User: The target is a DUF2835 domain-containing protein: MPRYHLHLEISREAFLQYYSGAAAAVVARSAEGPRVRFPASALRPFVGHDGINGRFVLTVDEHNRLQSLDRVD
My starting design is a nanobody: QVQLVESGGGMVQPGGSLRLSCAASGFTFSSYSMAWVRRAPGKGPEWVSTISSGGGKTYYADSVKGRFTISRDNAKNTLYLQMNSLKPEDTALYYCARADEIVIDGPPVGSDYWGQGTQVTVSS

Co-folded model of the target and the binder:
């Protein structure tokens, strides 16, 4: 399955202001090369008092459907 | 550096078939969605087909559905377009393009690199 390593730094204020809407998306450059656009809702479980800061692995199936988003640090 | 080299074009009569190839180098091919884009004489670029990085999801312009098949071989870093039942309106310069951004659960948007193209001419 394709996997994309992302480093994300999103303040709590920015996430609540810009990424909490139903259609909100995050775009991040992956270590593998491409930019990846995915639903911001996938990050909700990881939002802390300092926002979102860390390394994540986004796993997609061969049909480009989201399988998982995992924090890896 | 990123290189995309198209081949397999040529002249063919209406109803004929061609298979285009695109050799990719200078990047991790299996991480990117790929597309075919064509440019007819005197016209702007027209998207033809897109394939997901894993090869399991494909998209086609309405004008080519049922006639063209996009595929990829990630072990050989090669993208393909099988073109069947060719029509004069398919005459164009065909480009292999790398998607700029992948969209989870959607088709990729934009492209950041494309090759020099391979000419397909369909005429009697």
How does it sit?

Expert: All structures and binding outcomes here are computed predictions, not measurements. Numbering is sequential along each chain. The binder's CDR3 pairs its backbone with the target strand carrying Arg35 and Arg37, while binder Ile104 rests in a hydrophobic patch. CDR1 meets target Tyr4, Gly33 and Pro34, and CDR2 reaches the target loop around Glu62.

User: What happens with Ser31 to Gly, Gly54 to Tyr and Gly55 to Asn in the binder?

Expert: Ser31 contacts target Tyr4 and Pro34; both glycines graze target Glu62. The modelled interaction gets much weaker, with no reliable placement. The CDR2 turn may need glycine's flexibility.

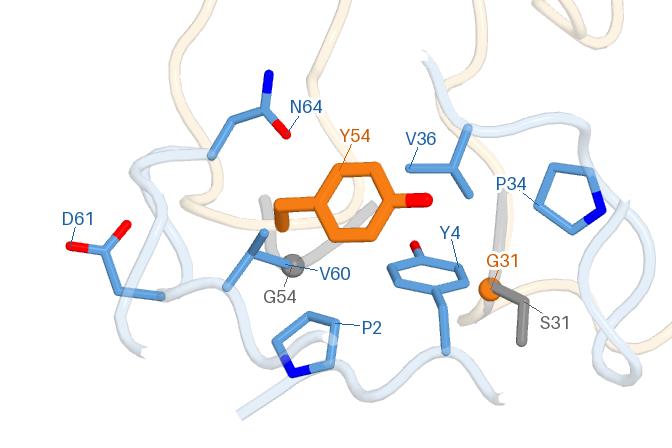
Gly54 to Tyr and Ser31 to Gly overlaid on the starting pose, with old side chains gray, new ones orange and target residues, including Tyr4 and Pro34, blue. Throughout, dashed lines are the polar contacts of just the one model drawn; some don't hold up in repeat predictions, and the text doesn't count them.

User: And Thr28 to Asn, Tyr32 to Asn and Asp100 to Gly?

Expert: Thr28 skims target Glu32, Tyr32 covers target Gly33 and Pro34, and Asp100 pairs with target Arg35. This mutant's modelled interaction is far weaker and its position uncertain, perhaps through losing the ring or the salt bridge.

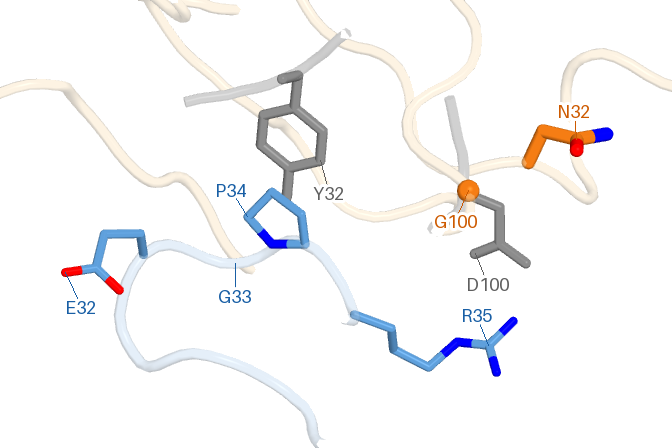
Asp100 to Gly and Tyr32 to Asn near target Gly33, Pro34 and Arg35.

User: What about Ser33 to Ala, Ile104 to Val and Val109 to Asp?

Expert: Only Ile104 has lasting contacts, including target Val36, Phe38, Leu58, Val60 and Leu66. The modelled interaction gets stronger, making this the baseline for further substitutions. Val104 gives up target Val36 and Val60 and reaches Pro39, which does not clearly explain the gain.

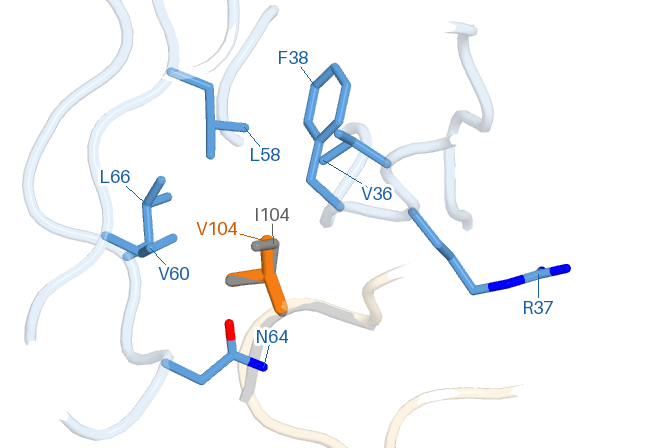
Ile104 to Val among target Phe38, Leu58, Val60 and Leu66.

User: Asp100 to Ser, Val104 to Ile and Ser111 to Phe?

Expert: Asp100 now pairs with target Arg29 and Arg35, Val104 occupies the patch, and Ser111 has no regular partner. A stronger modelled interaction makes this the new baseline. Ser100 keeps only the backbone bond to target Arg35, and Ile104 trades target Leu58 for Val60. No substitution can be credited individually.

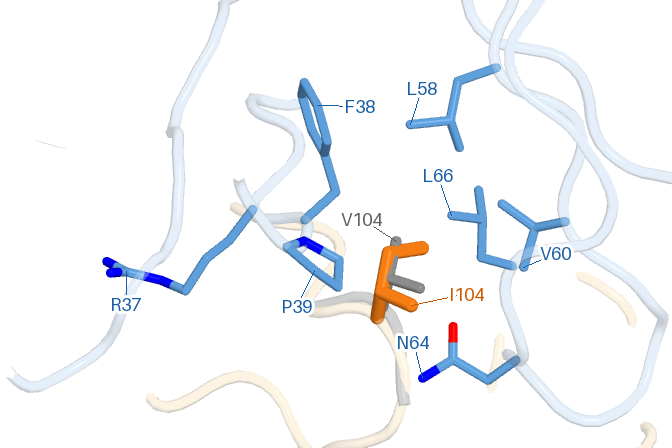
Val104 to Ile among target Phe38, Pro39, Val60 and Leu66.

User: How about Lys57 to Thr, Ser100 to Glu and Ile104 to Glu?

Expert: Lys57 contacts target Glu62 and His63, Ser100 bonds to target Arg35, and Ile104 fills the patch. The modelled interaction weakens sharply, leaving no dependable pose. Burying a charge among hydrophobic residues is a likely cause.

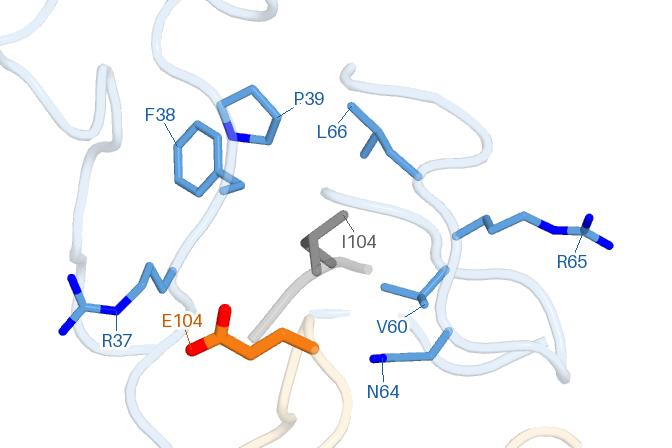
Ile104 to Glu overlaid on the baseline pose, near target Phe38, Val60 and Leu66.

User: Gly56 to Asp, Tyr59 to Phe and Ile102 to Val?

Expert: Gly56 bonds to target Glu62's backbone, Tyr59 grazes target Asn64, and Ile102 lies against target Tyr4, Pro34 and Val36. The result is a much weaker modelled interaction. Asp56 loses that bond, Val102 misses target Val36, and binder hydrogen bonds to target Tyr4 vanish, suggesting a shifted fit.

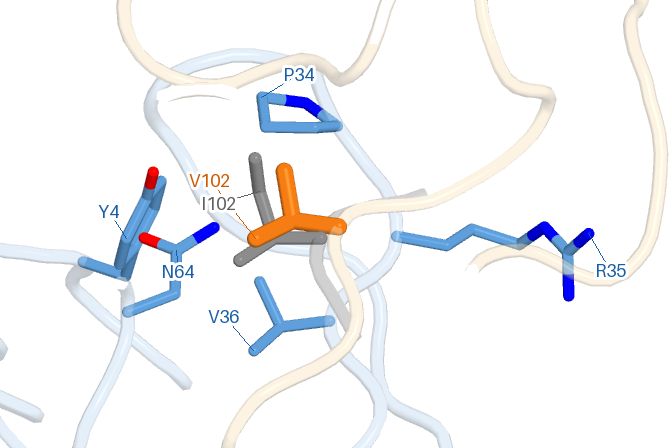
Ile102 to Val beside target Tyr4, Pro34 and Val36.

User: What does Gly110 to Asp do?

Expert: Gly110 has no persistent target contact. The modelled interaction strengthens, and this mutant becomes the baseline. Asp110 only brushes target Arg35, but binder Ser100 gains a hydrogen bond to that arginine, and binder Lys57 reaches target Asn64. Charge attraction plausibly helps.

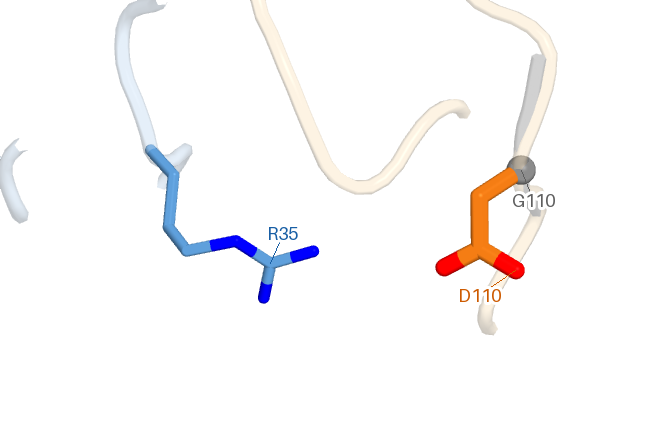
Gly110 to Asp near target Arg35.

User: And Ser100 to Asp?

Expert: Ser100 hydrogen-bonds to target Arg35. The modelled interaction is essentially unchanged, so the baseline stays. Asp100 forms salt bridges with target Arg29 and Arg35, while binder Glu101 loses its bridge to target Arg37; the effects may cancel.

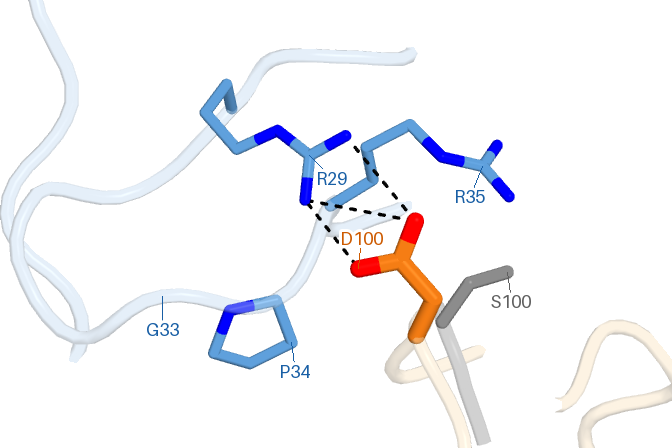
Ser100 to Asp near target Arg29 and Arg35.

User: Tyr32 to Glu?

Expert: Tyr32 rests on target Gly33 and Pro34. This substitution alone makes the modelled interaction far weaker, and no convincing pose emerges. Glutamate probably cannot replace the flat ring, and target Glu32 may repel it.

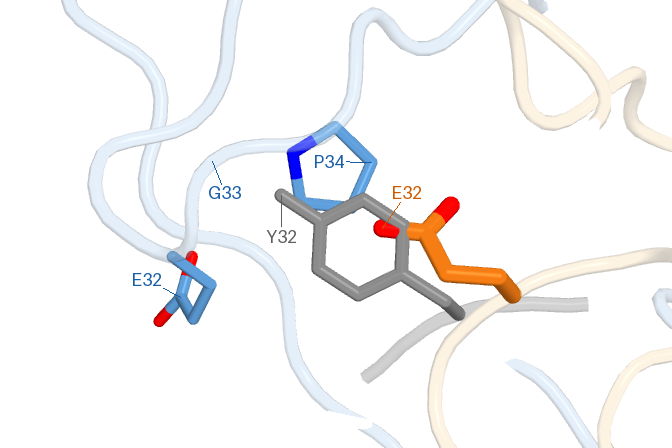
Binder Tyr32 to Glu beside target Glu32, Gly33 and Pro34.

User: What about Gly56 to Asp, Tyr59 to Ile and Ile102 to Val?

Expert: Gly56 bonds to target Glu62 and His63, Tyr59 skims target Asn64, and Ile102 reaches target Val36. The modelled interaction gets much weaker. Asp56 sits against the like charge of target Glu62, and Val102 again loses target Val36; either could contribute.

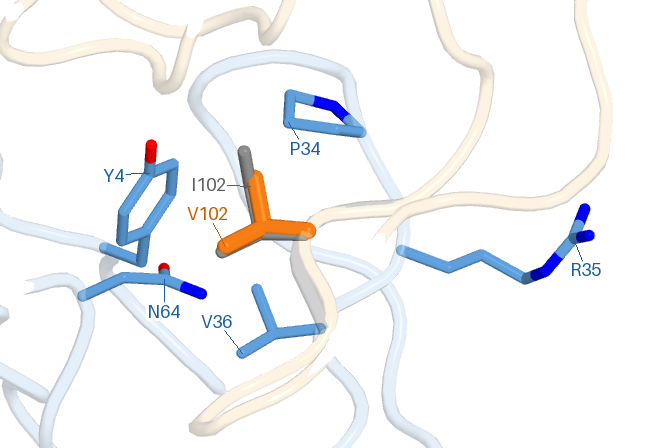
Ile102 to Val near target Tyr4, Pro34 and Val36.

User: Tyr32 to Asp, Ile102 to Asn and Gly106 to Pro?

Expert: Tyr32 and Ile102 both touch target Pro34, and Gly106's backbone bonds to target Asn64. The modelled interaction is greatly weakened, with no trustworthy placement. Polar replacements probably spoil the packing, and proline may distort the loop.

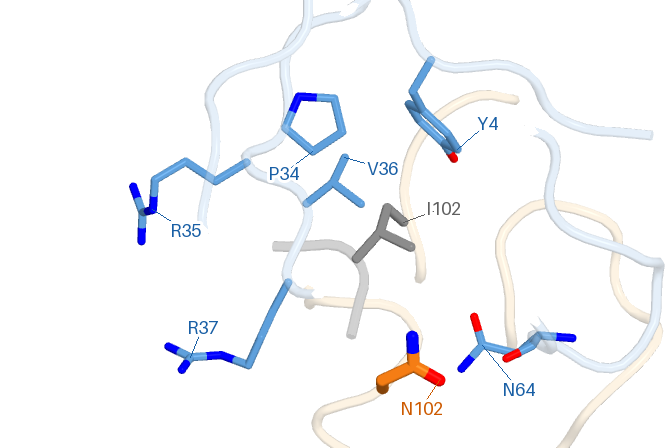
Ile102 to Asn overlaid on the baseline pose, near target Tyr4, Pro34 and Val36.

User: How do Ala99 to Glu, Ser100 to Ala and Ile102 to Val fare?

Expert: Ala99 lacks a steady partner, while Ser100 and Ile102 hold the target strand around Arg35. Together they give a far weaker modelled interaction and no settled pose. Losing serine's hydroxyl and shortening isoleucine may loosen that hold.

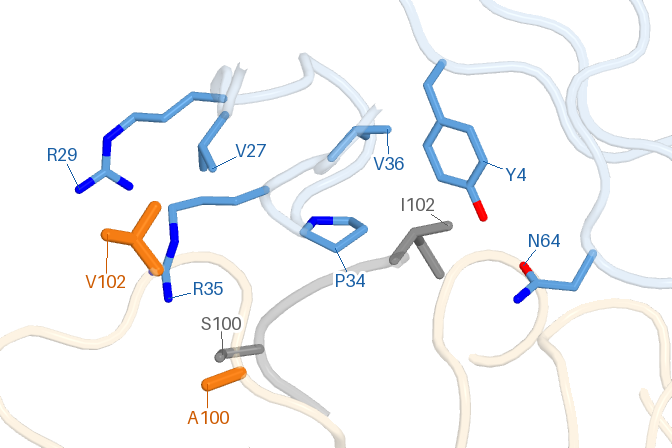
Ile102 to Val and Ser100 to Ala overlaid on the baseline pose, near target Arg35 and Val36.

User: Lys57 to Ser, Ala99 to Pro and Ile102 to Val?

Expert: Lys57 leans on target His63 and Asn64, Ala99 has no lasting contact, and Ile102 touches target Val36. Here the modelled interaction weakens greatly. Ser57 gains hydrogen bonds to target His63, but Val102 loses target Val36 and binder Val103 its bond to target Asn64, suggesting CDR3 sits less well.

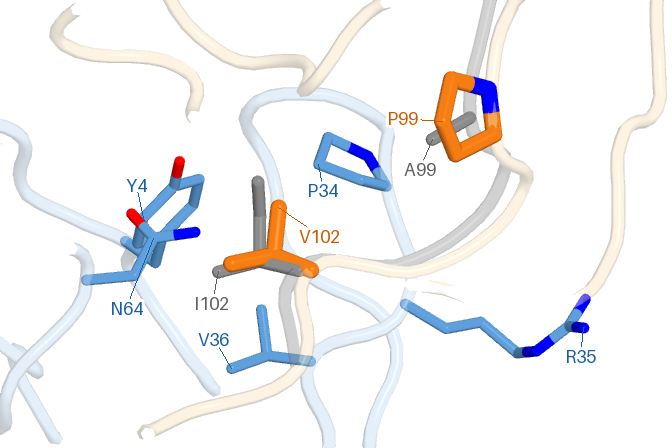
Ile102 to Val and Ala99 to Pro with target Pro34, Arg35 and Val36.

User: And Gly56 to Asn, Val103 to Trp and Asp105 to His?

Expert: All three bond through their backbones to the target's Glu62 to Asn64 loop, and Val103 touches target Arg37. The modelled interaction becomes much weaker, with the binder's position unresolved. Larger side chains may crowd this close fit.

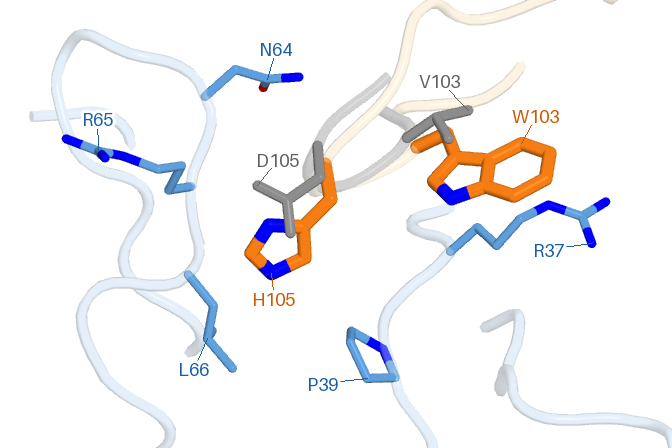
Val103 to Trp and Asp105 to His near target Arg37, Asn64 and Arg65.

User: Gly56 to Arg, Glu101 to Trp and Val103 to His?

Expert: Gly56 holds that target loop, Glu101 forms salt bridges with target Arg35 and Arg37, and Val103 touches the latter. A far weaker modelled interaction follows, without a credible pose. Removing an acid beside the arginines plausibly contributes.

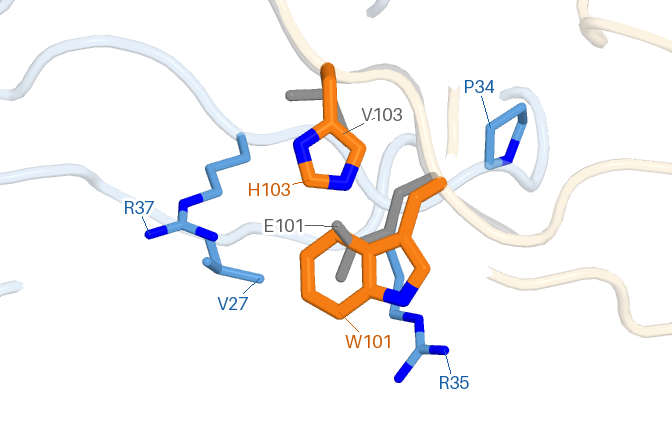
Glu101 to Trp and Val103 to His near target Arg35 and Arg37.

User: What about Ser31 to Ile, Tyr32 to Arg and Ser100 to Tyr?

Expert: They contact target Tyr4, Pro34 and Arg35, respectively. The modelled interaction gets much weaker, and the binder cannot be placed reliably. Losing the Tyr32 ring may be enough, judging by its single substitution.

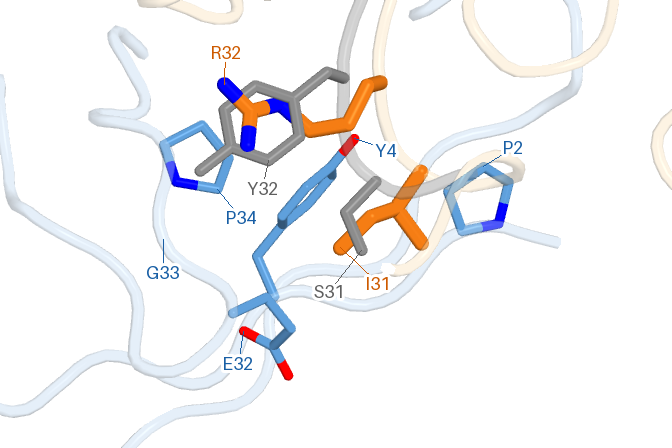
Ser31 to Ile and Tyr32 to Arg near target Tyr4, Gly33 and Pro34.

User: Asp105 to Tyr?

Expert: Asp105 shares a backbone hydrogen bond with target Asn64. The modelled interaction holds about level, and the baseline stands. Tyr105 keeps that bond and adds contacts with target Pro39, Arg65 and Leu66, perhaps offset by binder Ile102 losing target Val36.

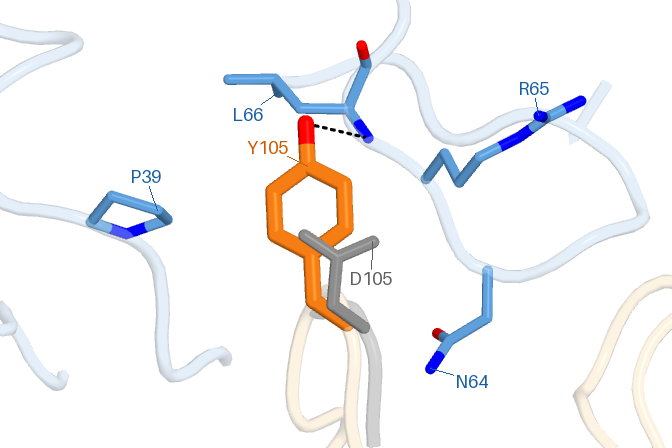
Asp105 to Tyr near target Pro39, Asn64, Arg65 and Leu66.

User: And Val103 to Met?

Expert: Val103 lies against target Arg37 and bonds to target Asn64. The modelled interaction turns far weaker. Met103 keeps both contacts, so they do not explain the drop. Possibly valine's branched shape better supports an extended backbone.

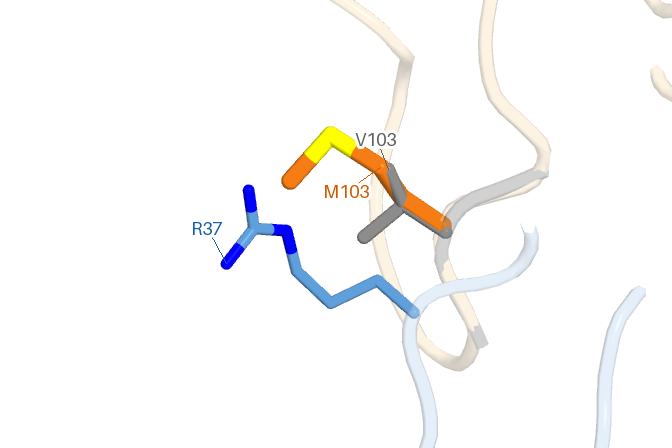
Val103 to Met beside target Arg37.

User: Tyr59 to Gln, Ile102 to Tyr and Asp105 to Trp?

Expert: Tyr59 grazes target Asn64, Asp105 bonds to it, and Ile102 touches target Tyr4, Pro34 and Val36. This mutant shows a much weaker modelled interaction. Tyr102 gains target Val60 and Asn64 but loses Val36, and Trp105 loses the backbone bond. The bulky rings may displace CDR3.

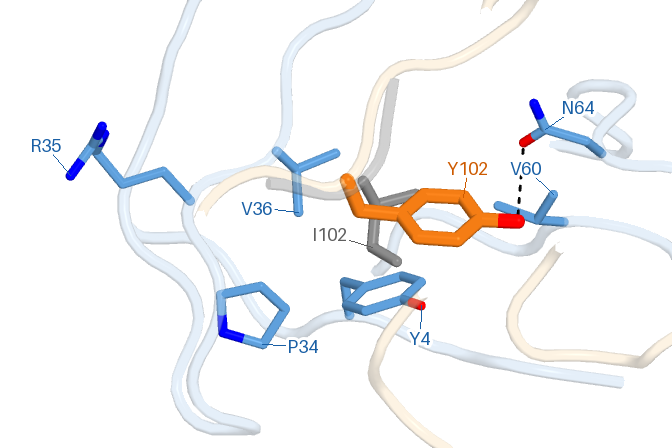
Ile102 to Tyr among target Tyr4, Val36, Val60 and Asn64.

User: Which design is best overall?

Expert: The baseline carrying Ser33 to Ala, Asp100 to Ser, Val109 to Asp, Gly110 to Asp and Ser111 to Phe: QVQLVESGGGMVQPGGSLRLSCAASGFTFSSYAMAWVRRAPGKGPEWVSTISSGGGKTYYADSVKGRFTISRDNAKNTLYLQMNSLKPEDTALYYCARASEIVIDGPPDDFDYWGQGTQVTVSS
Its modelled interaction is far stronger than the starting design's, and its interface is confidently predicted.

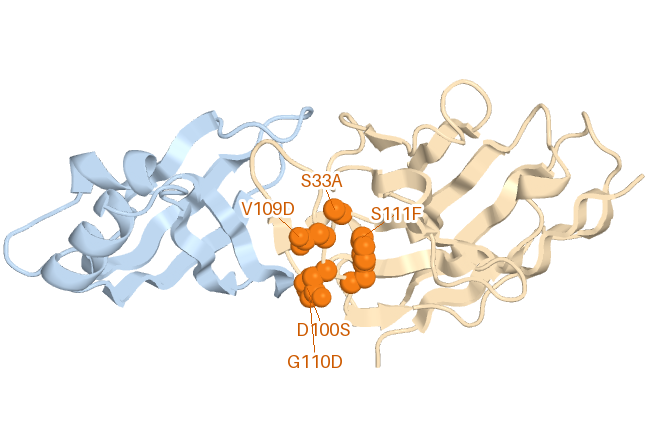
The whole complex, with the target pale blue, the binder pale orange and side chains changed from the start as orange spheres.

User: What does this target want from a binder?

Expert: The predictions favor a CDR3 whose backbone pairs with target Arg35, Arg37 and Asn64. On the binder, they favor branched hydrophobic residues: Ile102 reaching target Val36, Val103 against target Arg37, and isoleucine or valine at 104 by target Phe38 and Leu66. They also favor binder Tyr32's ring over target Pro34, glycine at 56 beside the target loop, and acids at 101 and 110 near the target's arginines. Binder position 100 accepts serine or aspartate, and 105 aspartate or tyrosine.

They disfavor glutamate at binder position 32 and methionine at 103, each seen alone. Replacing binder Gly56 or Ile102, or putting a charge at 104, also looks worth avoiding, though that evidence comes only from combined substitutions.